Biochemist: The target is Translin from Brachyspira.

Target sequence: MAKISEAAKADCTRMQNKYKNLLAGIESKLVKVEKDLLTLEDSFEIAAKKIEAAVLYIQASSYIATTCYIAIEFIDVRSDNQLNDGRRYINKAIMLLEEVFGNHTDDSLSLNEEIHEYFKGKLSDEWKYKFICSFGYVIDYFKYCYGENSKWLQNFVEIEARFATIGKNMIDFKTYIKELSPELEGYKFRVKMMELVKKLLASAAEQYRTKYELQDKRLDDMKMALNIIASLRRIHVYLNENEESEEKKKMYDLWKKKLDADIKKMK

Starting binder sequence: MELTDVGREIAEELYEIIEENAEEFADIDDEDAIEEFLALLLDALVEILGDEDRARIFLKSNRGKLERAILARLRAYREEQ

Predicted starting complex, target first:
Amino acid sequence: MAKISEAAKADCTRMQNKYKNLLAGIESKLVKVEKDLLTLEDSFEIAAKKIEAAVLYIQASSYIATTCYIAIEFIDVRSDNQLNDGRRYINKAIMLLEEVFGNHTDDSLSLNEEIHEYFKGKLSDEWKYKFICSFGYVIDYFKYCYGENSKWLQNFVEIEARFATIGKNMIDFKTYIKELSPELEGYKFRVKMMELVKKLLASAAEQYRTKYELQDKRLDDMKMALNIIASLRRIHVYLNENEESEEKKKMYDLWKKKLDADIKKMK
Amino acid sequence: MELTDVGREIAEELYEIIEENAEEFADIDDEDAIEEFLALLLDALVEILGDEDRARIFLKSNRGKLERAILARLRAYREEQ
């Protein structure tokens, strides 16, 4: 085995110190933002402050991930304890975003109409798209840092499903088709956001199905997979994507048959 | 680090930038064009990811693929002329 030099360990620590200092600064900002949340009474001002906090939690988690990535690259060391601290911040960001945009998976596409009206002109389509890309990359970064054989990776099936659902709920389905014209501001980002969300939902459903089939046989995991596929099919119907809608219907029916058969075996 | 759905989406953004800017750098040396493109891509990544350090890590992790895409696009543009 190659021996890790004292110079490599020193370089690792030196590079990590930058991000540890940045993390401390973000944590200080979070203390202030959390305190401010306790004083706000208007539901829309609370929602805006929650998005600010979620952004800071994601930044904090990314600095933790960068610190862990540096250790992997410089001295081939992984730290589950540090990564678990960062995952706690990811979970806080998810909770805050769910409180703002809703956690509805397979419900009406327009359940959060009032929040979308409030944020019109305040959160651009470009910002929403870039935010989902940025947050998604932080999630991927953590999964890489844990490593493909980590027992902690199973926590990301739920995290990624909630992330995909947040992405869906950040789309303004009331206006999407009306504003589907290349001349309108934000068009490119609205289209990219919709296409990305469809991919994220498909992946999340498959992850829950795989978890059910290959790992735990928990009925709730297959029920979640079914809910996500139904949500994705609802988007296909909304967009008049008939082939994709029929494909998802066939998938749903097949997976539902499997679940029903497994329930009967349990009796 | 293999690309996921989000990572591929980010990469597609960068490939569009390469496609759109080939004309600007087609008349300079390949080594200089690569550096100009990488600077442009870093700026775009900073905007997308909201974090310069994550942008630099993405760029480093994908540098070989991006350089090949830049060179392929420059060659294709030059042959179209």
């Amino acid at each position: 085995m190659a021996k890790i030099s004292e110079a490599a360990k020193a370089d690792c620590t030196r590079m990590q110190n930058k991000y540890k200092n940045l993390l401390a600064g973000i944590e200080s900002k979070l203390v202030k933002v959390e305190k401010d949340l306790l004083t706000l009474e208007d539901s829309f001002e609370i929602a805006a402050k929650k998005i600010e906090a979620a952004v800071l939690y994601i930044q904090a988690s990314s600095y933790i991930a960068t610190t862990c990535y540096i250790a992997i690259e410089f001295i081939d060391v992984r730290s589950d304890n540090q990564l678990n601290d960062g995952r706690r911040y990811i979970n806080k960001a998810i909770m805050l975003l769910e409180e703002v945009f809703g956690n509805h998976t397979d419900d009406s596409l327009s359940l959060n109409e009032e929040i979308h009206e409030y944020f019109k002109g305040k959160l651009s389509d470009e910002w929403k798209y870039k935010f989902i890309c940025s947050f998604g990359y932080v999630i991927d970064y953590f999964k890489y840092c844990y490593g493909e054989n980590s027992k902690w990776l199973q926590n990301f099936v739920e995290i990624e499903a909630r992330f995909a659902t947040i992405g869906k709920n950040m789309i303004d389905f009331k206006t999407y088709i009306k504003e589907l014209s290349p001349e309108l501001e934000g068009y490119k980002f609205r289209v990219k956001m919709m296409e990305l969300v469809k991919k994220l939902l498909a992946s999340a459903a498959e992850q829950y199905r795989t978890k059910y089939e290959l790992q735990d046989k928990r009925l709730d995991d297959m029920k979640m997979a079914l809910n996500i596929i139904a949500s994705l099919r609802r988007i296909h119907v909304y967009l008049n994507e008939n082939e994709e809608s029929e494909e998802k219907k066939k998938m749903y029916d097949l997976w539902k048959k499997k679940l029903d058969a497994d329930i009967k075996k349990m009796k | 680090m293999e690309l996921t759905d989000v990572g591929r989406e980010i990469a597609e953004e960068l490939y569009e930038i390469i496609e759109e800017n080939a004309e600007e750098f087609a008349d300079i040396d390949d080594e200089d064009a690569i550096e100009e493109f990488l600077a442009l891509l870093l700026d775009a990544l900073v905007e997308i990811l909201g974090d310069e350090d994550r942008a630099r890590i993405f760029l480093k992790s994908n540098r070989g693929k991006l350089e090949r895409a830049i060179l392929a696009r420059l060659r294709a543009y030059r042959e179209e002329q």

Structural biologist: All the structures and binding outcomes we discuss are computed, not measured.

Biochemist: The first trial makes I10E and L49S. Binder I10 touches target C133, while binder L49 rests against target Y137 and hydrogen-bonds through its backbone to target S134. Is this variant worse at binding than the start?

Structural biologist: Yes, it's predicted to be worse, so the start remains the running best. The variant can't be placed reliably on the target. Making hydrophobic contacts polar probably hurts, though neither edit is isolated.

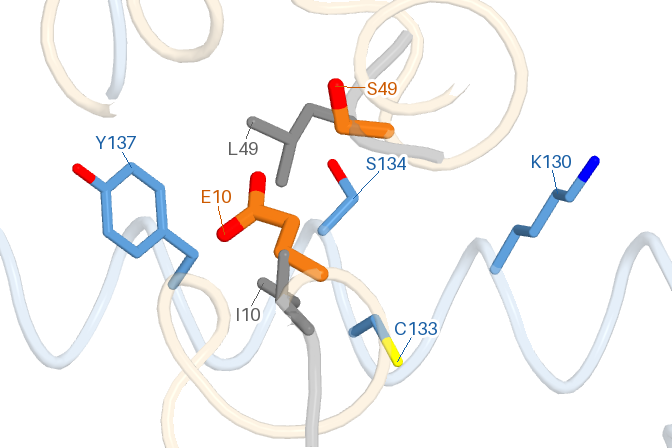
I10E and L49S overlaid on the earlier pose near target C133 and Y137, with old side chains gray, new ones orange and target residues blue. The close-ups each come from a single predicted structure, whose polar contacts are dashed; the discussion ignores those that don't recur across predictions.

Biochemist: Binder T4, in the opening loop, hydrogen-bonds to target D140. Would T4K give a stronger or weaker binder?

Structural biologist: Far weaker in the prediction, with no dependable pose, so it's dropped. Lysine could complement aspartate's charge, but the site may need threonine's short reach and hydroxyl.

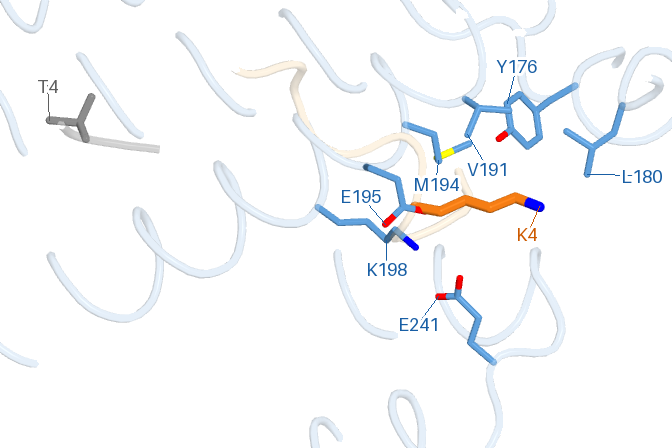
T4K overlaid on the earlier pose, with target Y176, E195 and K198 drawn.

Biochemist: Binder V6, in helix 1, sits against target C133 and G136. Would V6I make the binder better?

Structural biologist: Probably, yes. Predicted binding improves, making this the running best. Isoleucine keeps those contacts and adds target Y137, F163, L196 and L200, so its extra carbon seems to fill a hydrophobic pocket.

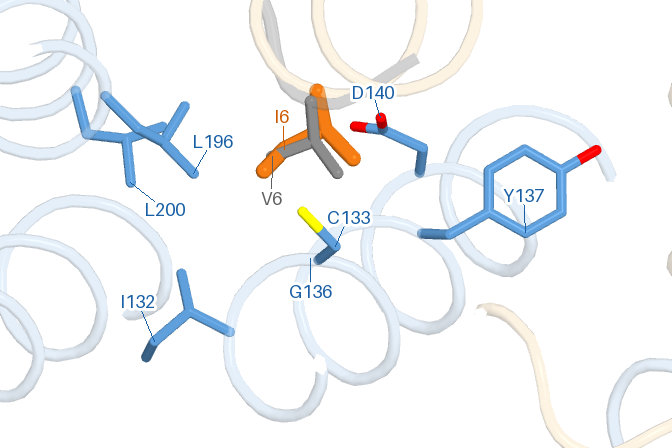
V6I among target C133, G136, Y137, L196 and L200.

Biochemist: With binder I6 in that pocket, is complex formation favoured or disfavoured by I6F?

Structural biologist: Strongly disfavoured, as modelled, so isoleucine stays. No reliable arrangement emerges; the rigid ring is probably too big for the space.

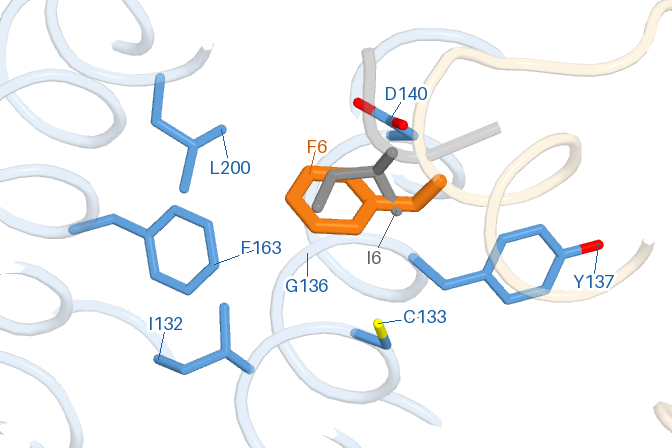
I6F among target C133, G136, F163 and L200.

Biochemist: Binder D5 grazes target L196, K199, L200 and S203, and binder I10 now touches target Y137. Do D5A and I10V together cost us anything?

Structural biologist: Yes, a great deal of predicted binding, and neither is kept. There's no trustworthy pose to interpret. Losing the charge near target K199 could matter, as could shortening the hydrophobic side chain.

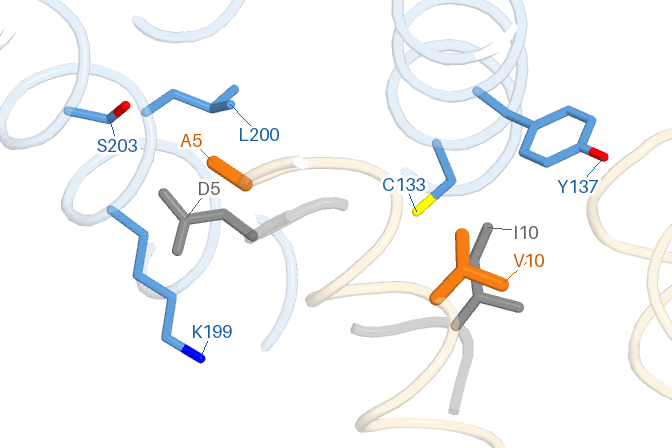
D5A and I10V near target C133, Y137 and K199.

Biochemist: Binder loop residue D51 brushes target Y19 and Y63. Binder R54, in helix 3, hydrogen-bonds to target S62 and touches target Y141. Tell me plainly whether D51F with R54M helps or harms.

Structural biologist: It helps predicted binding, and both carry forward. The phenylalanine meets target I58, Q59 and V138, and the methionine lies against target S62, Y137, V138 and Y141. This partly hydrophobic surface may prefer uncharged partners, though I can't divide the credit.

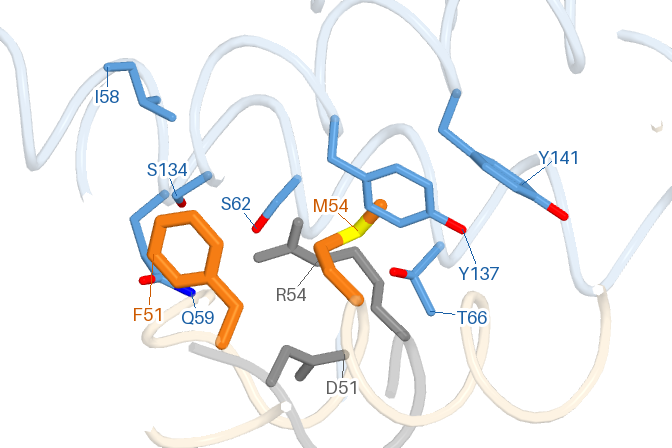
D51F and R54M beside target I58, Q59, S62, Y137 and Y141.

Biochemist: Next come I48M and F51N. Binder I48, in helix 2, skims target K130, C133 and S134, and binder F51 has the contacts you just described. Is this worse than the running best?

Structural biologist: No, it's predicted to be better and takes over. The asparagine hydrogen-bonds to target S62 and T66, while the methionine still only skims its neighbours. A short amide may suit those hydroxyls, but the edits aren't tested apart.

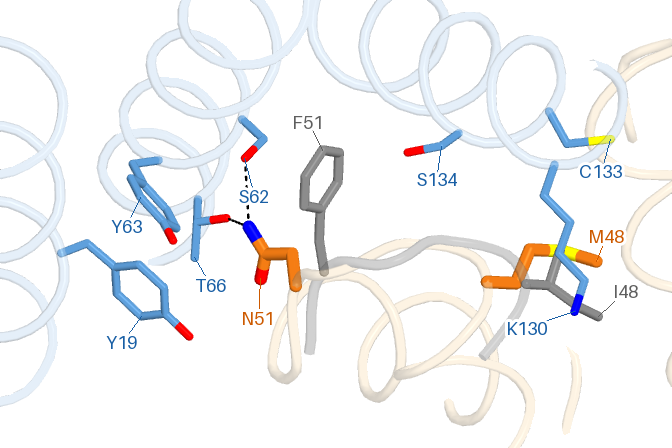
I48M and F51N near target S62, T66, K130 and C133.

Biochemist: Binder E16, in helix 1, forms salt bridges with target K188 and K192. Binder K60, in helix 3, just reaches target E73. Stronger or weaker with E16D and K60Y?

Structural biologist: Neither; computed binding is comparable, and the running best stands. Aspartate keeps the salt bridges and tyrosine finds no lasting contact, which probably explains why little changes.

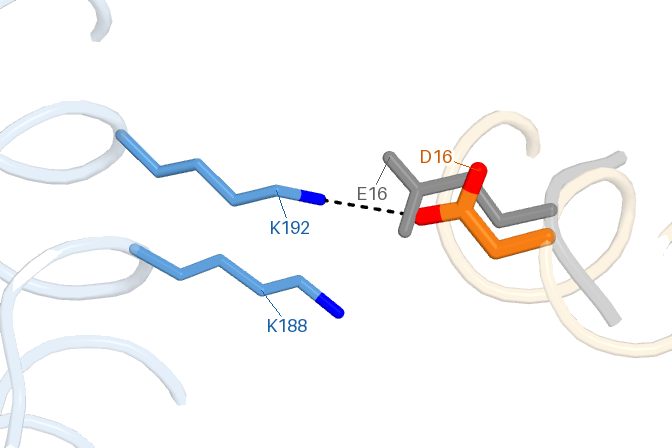
E16D beside target K188 and K192.

Biochemist: Binder E13, in helix 1, touches target Y129 and pairs with target K192. Binder L49, in helix 2, lies against target S134 and Y137. Would E13Y with L49F improve the binder?

Structural biologist: Probably, yes; the prediction is better, and both are kept. The tyrosine leans on target K130 and hydrogen-bonds to it, while the phenylalanine covers target S134 and Y137. Binder I10 and M48 also settle against target C133, and binder E20 pairs with target K188. Together the rings may make a snugger fit.

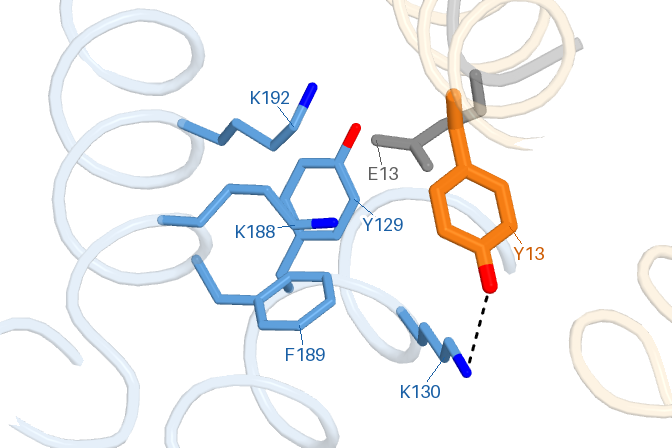
E13Y among target Y129, K130 and K192.

Biochemist: Binder Y13 now holds target K130, and binder E16 still pairs with target K188 and K192. Do Y13Q and E16D favour or disfavour the complex?

Structural biologist: They disfavour it in the prediction and are dropped. The salt bridges survive, but glutamine touches target Y129 instead, and binder M48 loses its packing against target K130 and C133. Since E16D looked harmless earlier, I suspect the missing ring.

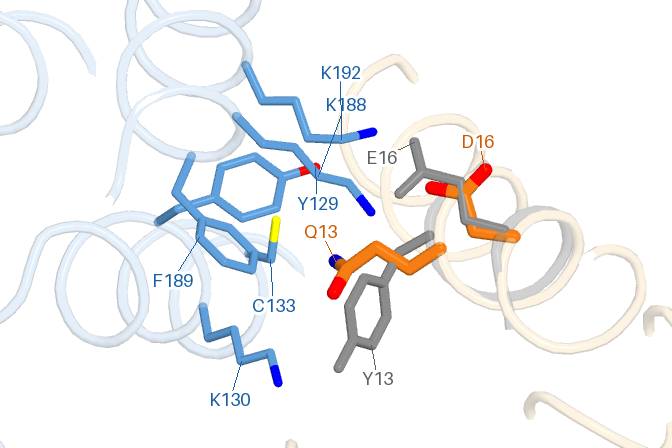
Y13Q and E16D near target Y129, K130, K188 and K192.

Biochemist: Binder G50, in a loop, makes a backbone hydrogen bond to target Q59. Binder D53, in helix 3, pairs with target K18 and hydrogen-bonds to target Y19. Do G50L and D53I cost anything?

Structural biologist: No, predicted binding holds, though the running best stays. Leucine adds contacts with target V55, I58 and F131, while isoleucine touches target Y19 without aspartate's polar bonds. Gains and losses may cancel.

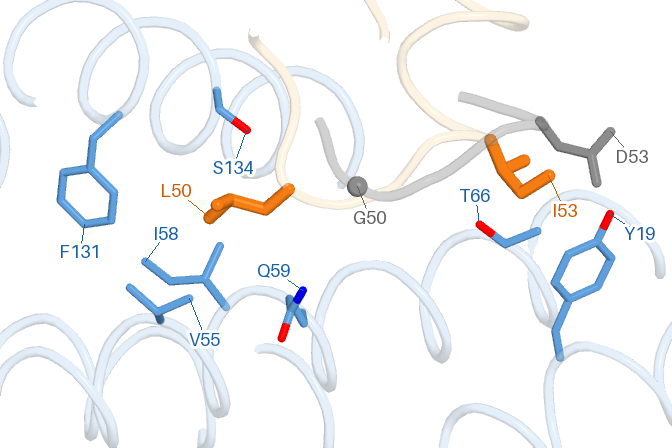
G50L and D53I near target Y19, V55, I58 and F131.

Biochemist: Binder F49 covers target S134 and Y137. Binder N51 now hydrogen-bonds to target Y19, S62 and T66 and touches target Y63. Plainly, do F49Y and N51Q help or harm?

Structural biologist: They harm modelled binding, so neither stays. Tyrosine keeps the ring's contacts, but glutamine retains only target Y63. The longer amide probably overshoots its hydrogen-bond partners, although tyrosine's hydroxyl could also contribute.

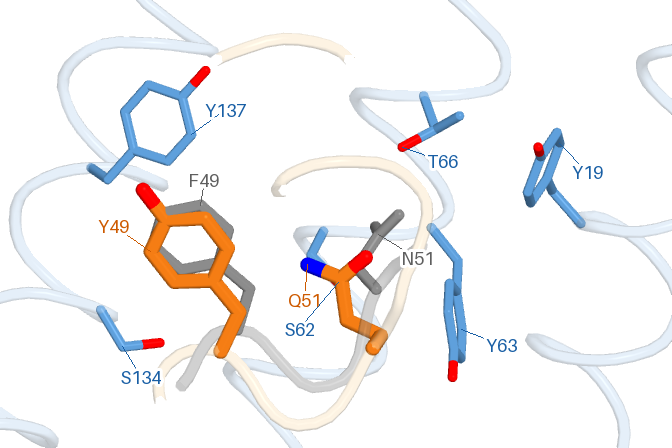
F49Y and N51Q among target Y19, S62, Y63, T66 and Y137.

Biochemist: Binder S61, in helix 3, has no persistent target contact. Is S61E worse than the running best?

Structural biologist: No, they're predicted to be comparable, and it isn't adopted. Glutamate only brushes target Y69, while salt bridges come and go elsewhere. The position seems peripheral.

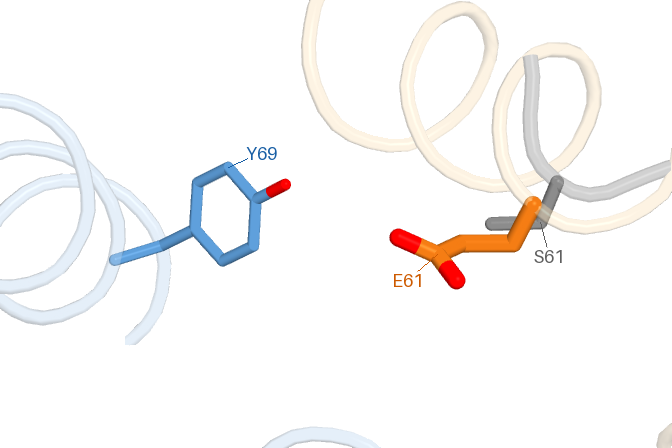
S61E beside target Y69.

Biochemist: In helix 2, binder E47 grazes target K130, and binder F49 still covers target S134 and Y137. Would E47H with F49K be stronger or weaker?

Structural biologist: Much weaker, by prediction, so both are discarded. Histidine still grazes target K130, but lysine loses target Y137 and scarcely reaches target S134. Replacing a well-packed ring with a charge is the likelier cause.

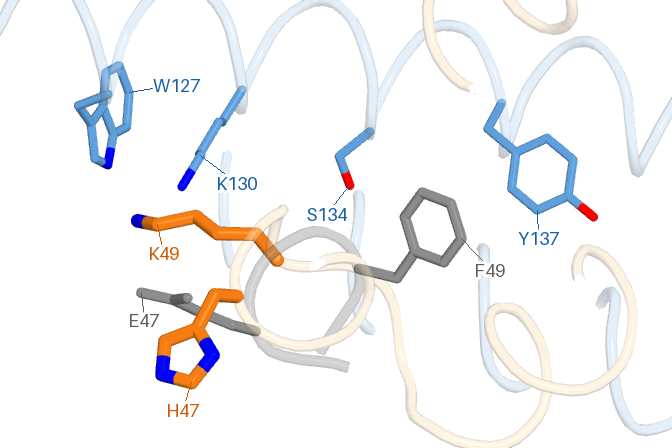
E47H and F49K near target K130, S134 and Y137.

Biochemist: Binder E47 again grazes target K130, and binder M54 lies against target S62, Y137, V138 and Y141. Would E47F with M54S be an improvement?

Structural biologist: Probably not; predicted binding is worse, and the running best stands. Phenylalanine makes firmer contact with target K130, but serine hardly reaches the target tyrosines and loses V138. It probably leaves that hydrophobic patch underfilled.

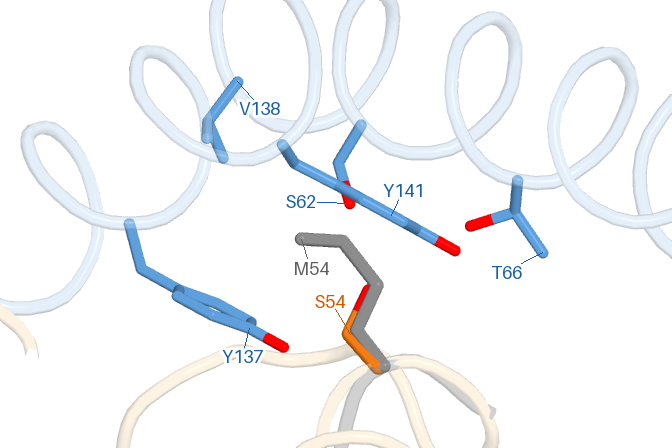
M54S among target S62, Y137, V138 and Y141.

Biochemist: Binder E16 pairs with target K188 and K192. Is the complex favoured or disfavoured by E16D alone?

Structural biologist: Neither, as computed, so glutamate stays. Here aspartate pairs only with target K192, suggesting that exact reach matters little. That also supports suspecting Y13Q in the earlier pair.

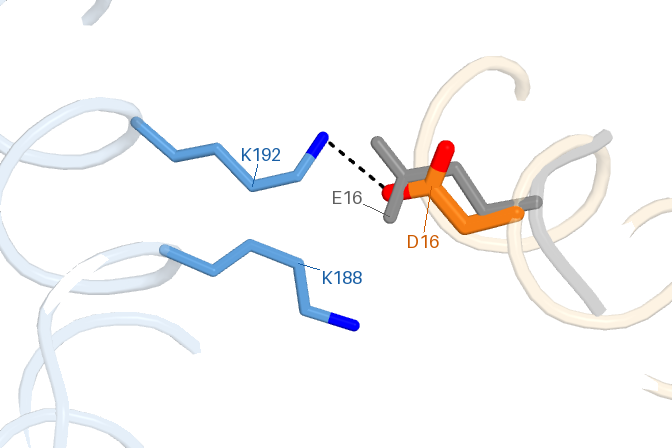
E16D with target K188 and K192.

Biochemist: Binder M54 fills the patch around target Y137 and Y141, and binder F58, a helical turn along, also touches target Y137. Do M54L and F58L cost us binding?

Structural biologist: No, it's expected to hold, though the running best is unchanged. Both leucines touch target Y137, and binder L54 keeps target Y141 while losing target S62 and V138. Other sizeable hydrophobic side chains apparently serve here.

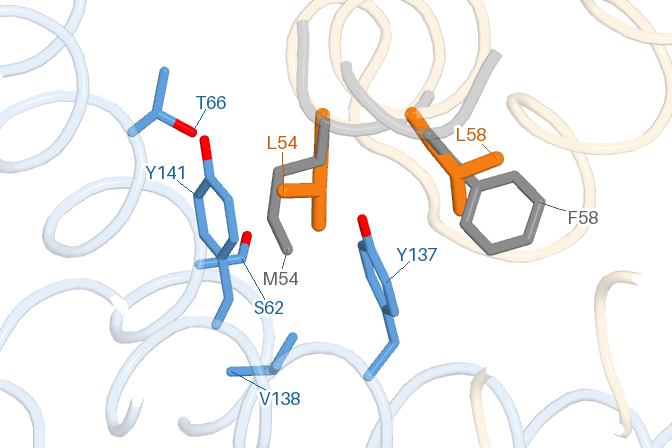
M54L and F58L near target S62, Y137, V138 and Y141.

Biochemist: Which design comes out best overall?

Structural biologist: The one carrying V6I, E13Y, I48M, L49F, D51N and R54M. It's predicted to bind far better than the start, with a confidently modelled interface.

Final binder sequence: MELTDIGREIAEYLYEIIEENAEEFADIDDEDAIEEFLALLLDALVEMFGNEDMARIFLKSNRGKLERAILARLRAYREEQ

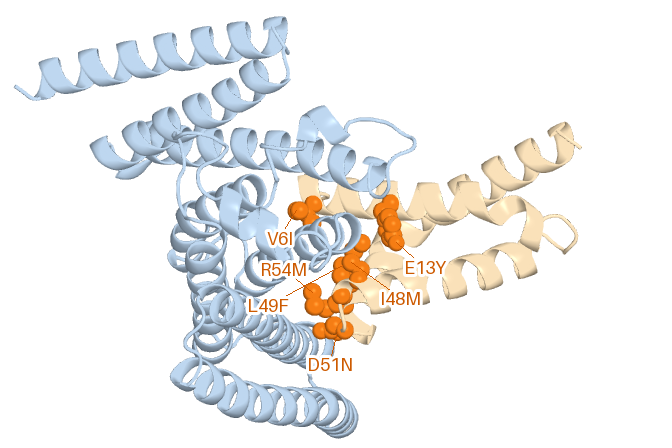
The whole final complex, with the target pale blue, the binder pale orange and side chains that differ from the start as orange spheres.

Biochemist: So what does this target want from a binder?

Structural biologist: The predictions favour a hydrophobic centre around target C133, Y137 and Y141, supplied by binder I6, I10, M48, F49, M54 and F58. The clearest preference is at binder position 6, where isoleucine beats valine and phenylalanine does far worse. Binder positions 54 and 58 also accept leucine.

Around that centre, they favour well-placed hydrogen bonds: binder T4 to target D140, binder Y13 to target K130, and binder N51 to target Y19, S62 and T66. Either acidic residue at binder position 16 can pair with target K192, while binder positions 60 and 61 seem to offer little.

Biochemist: And what should a design avoid?

Structural biologist: On the binder, the predictions argue most directly against lysine at 4 and phenylalanine at 6. They also discourage serine or lysine at 49, serine at 54, glutamine at 13 or 51, charging or shortening I10, and removing the charge of D5. Those warnings come from paired edits, so blame for any single position is less certain.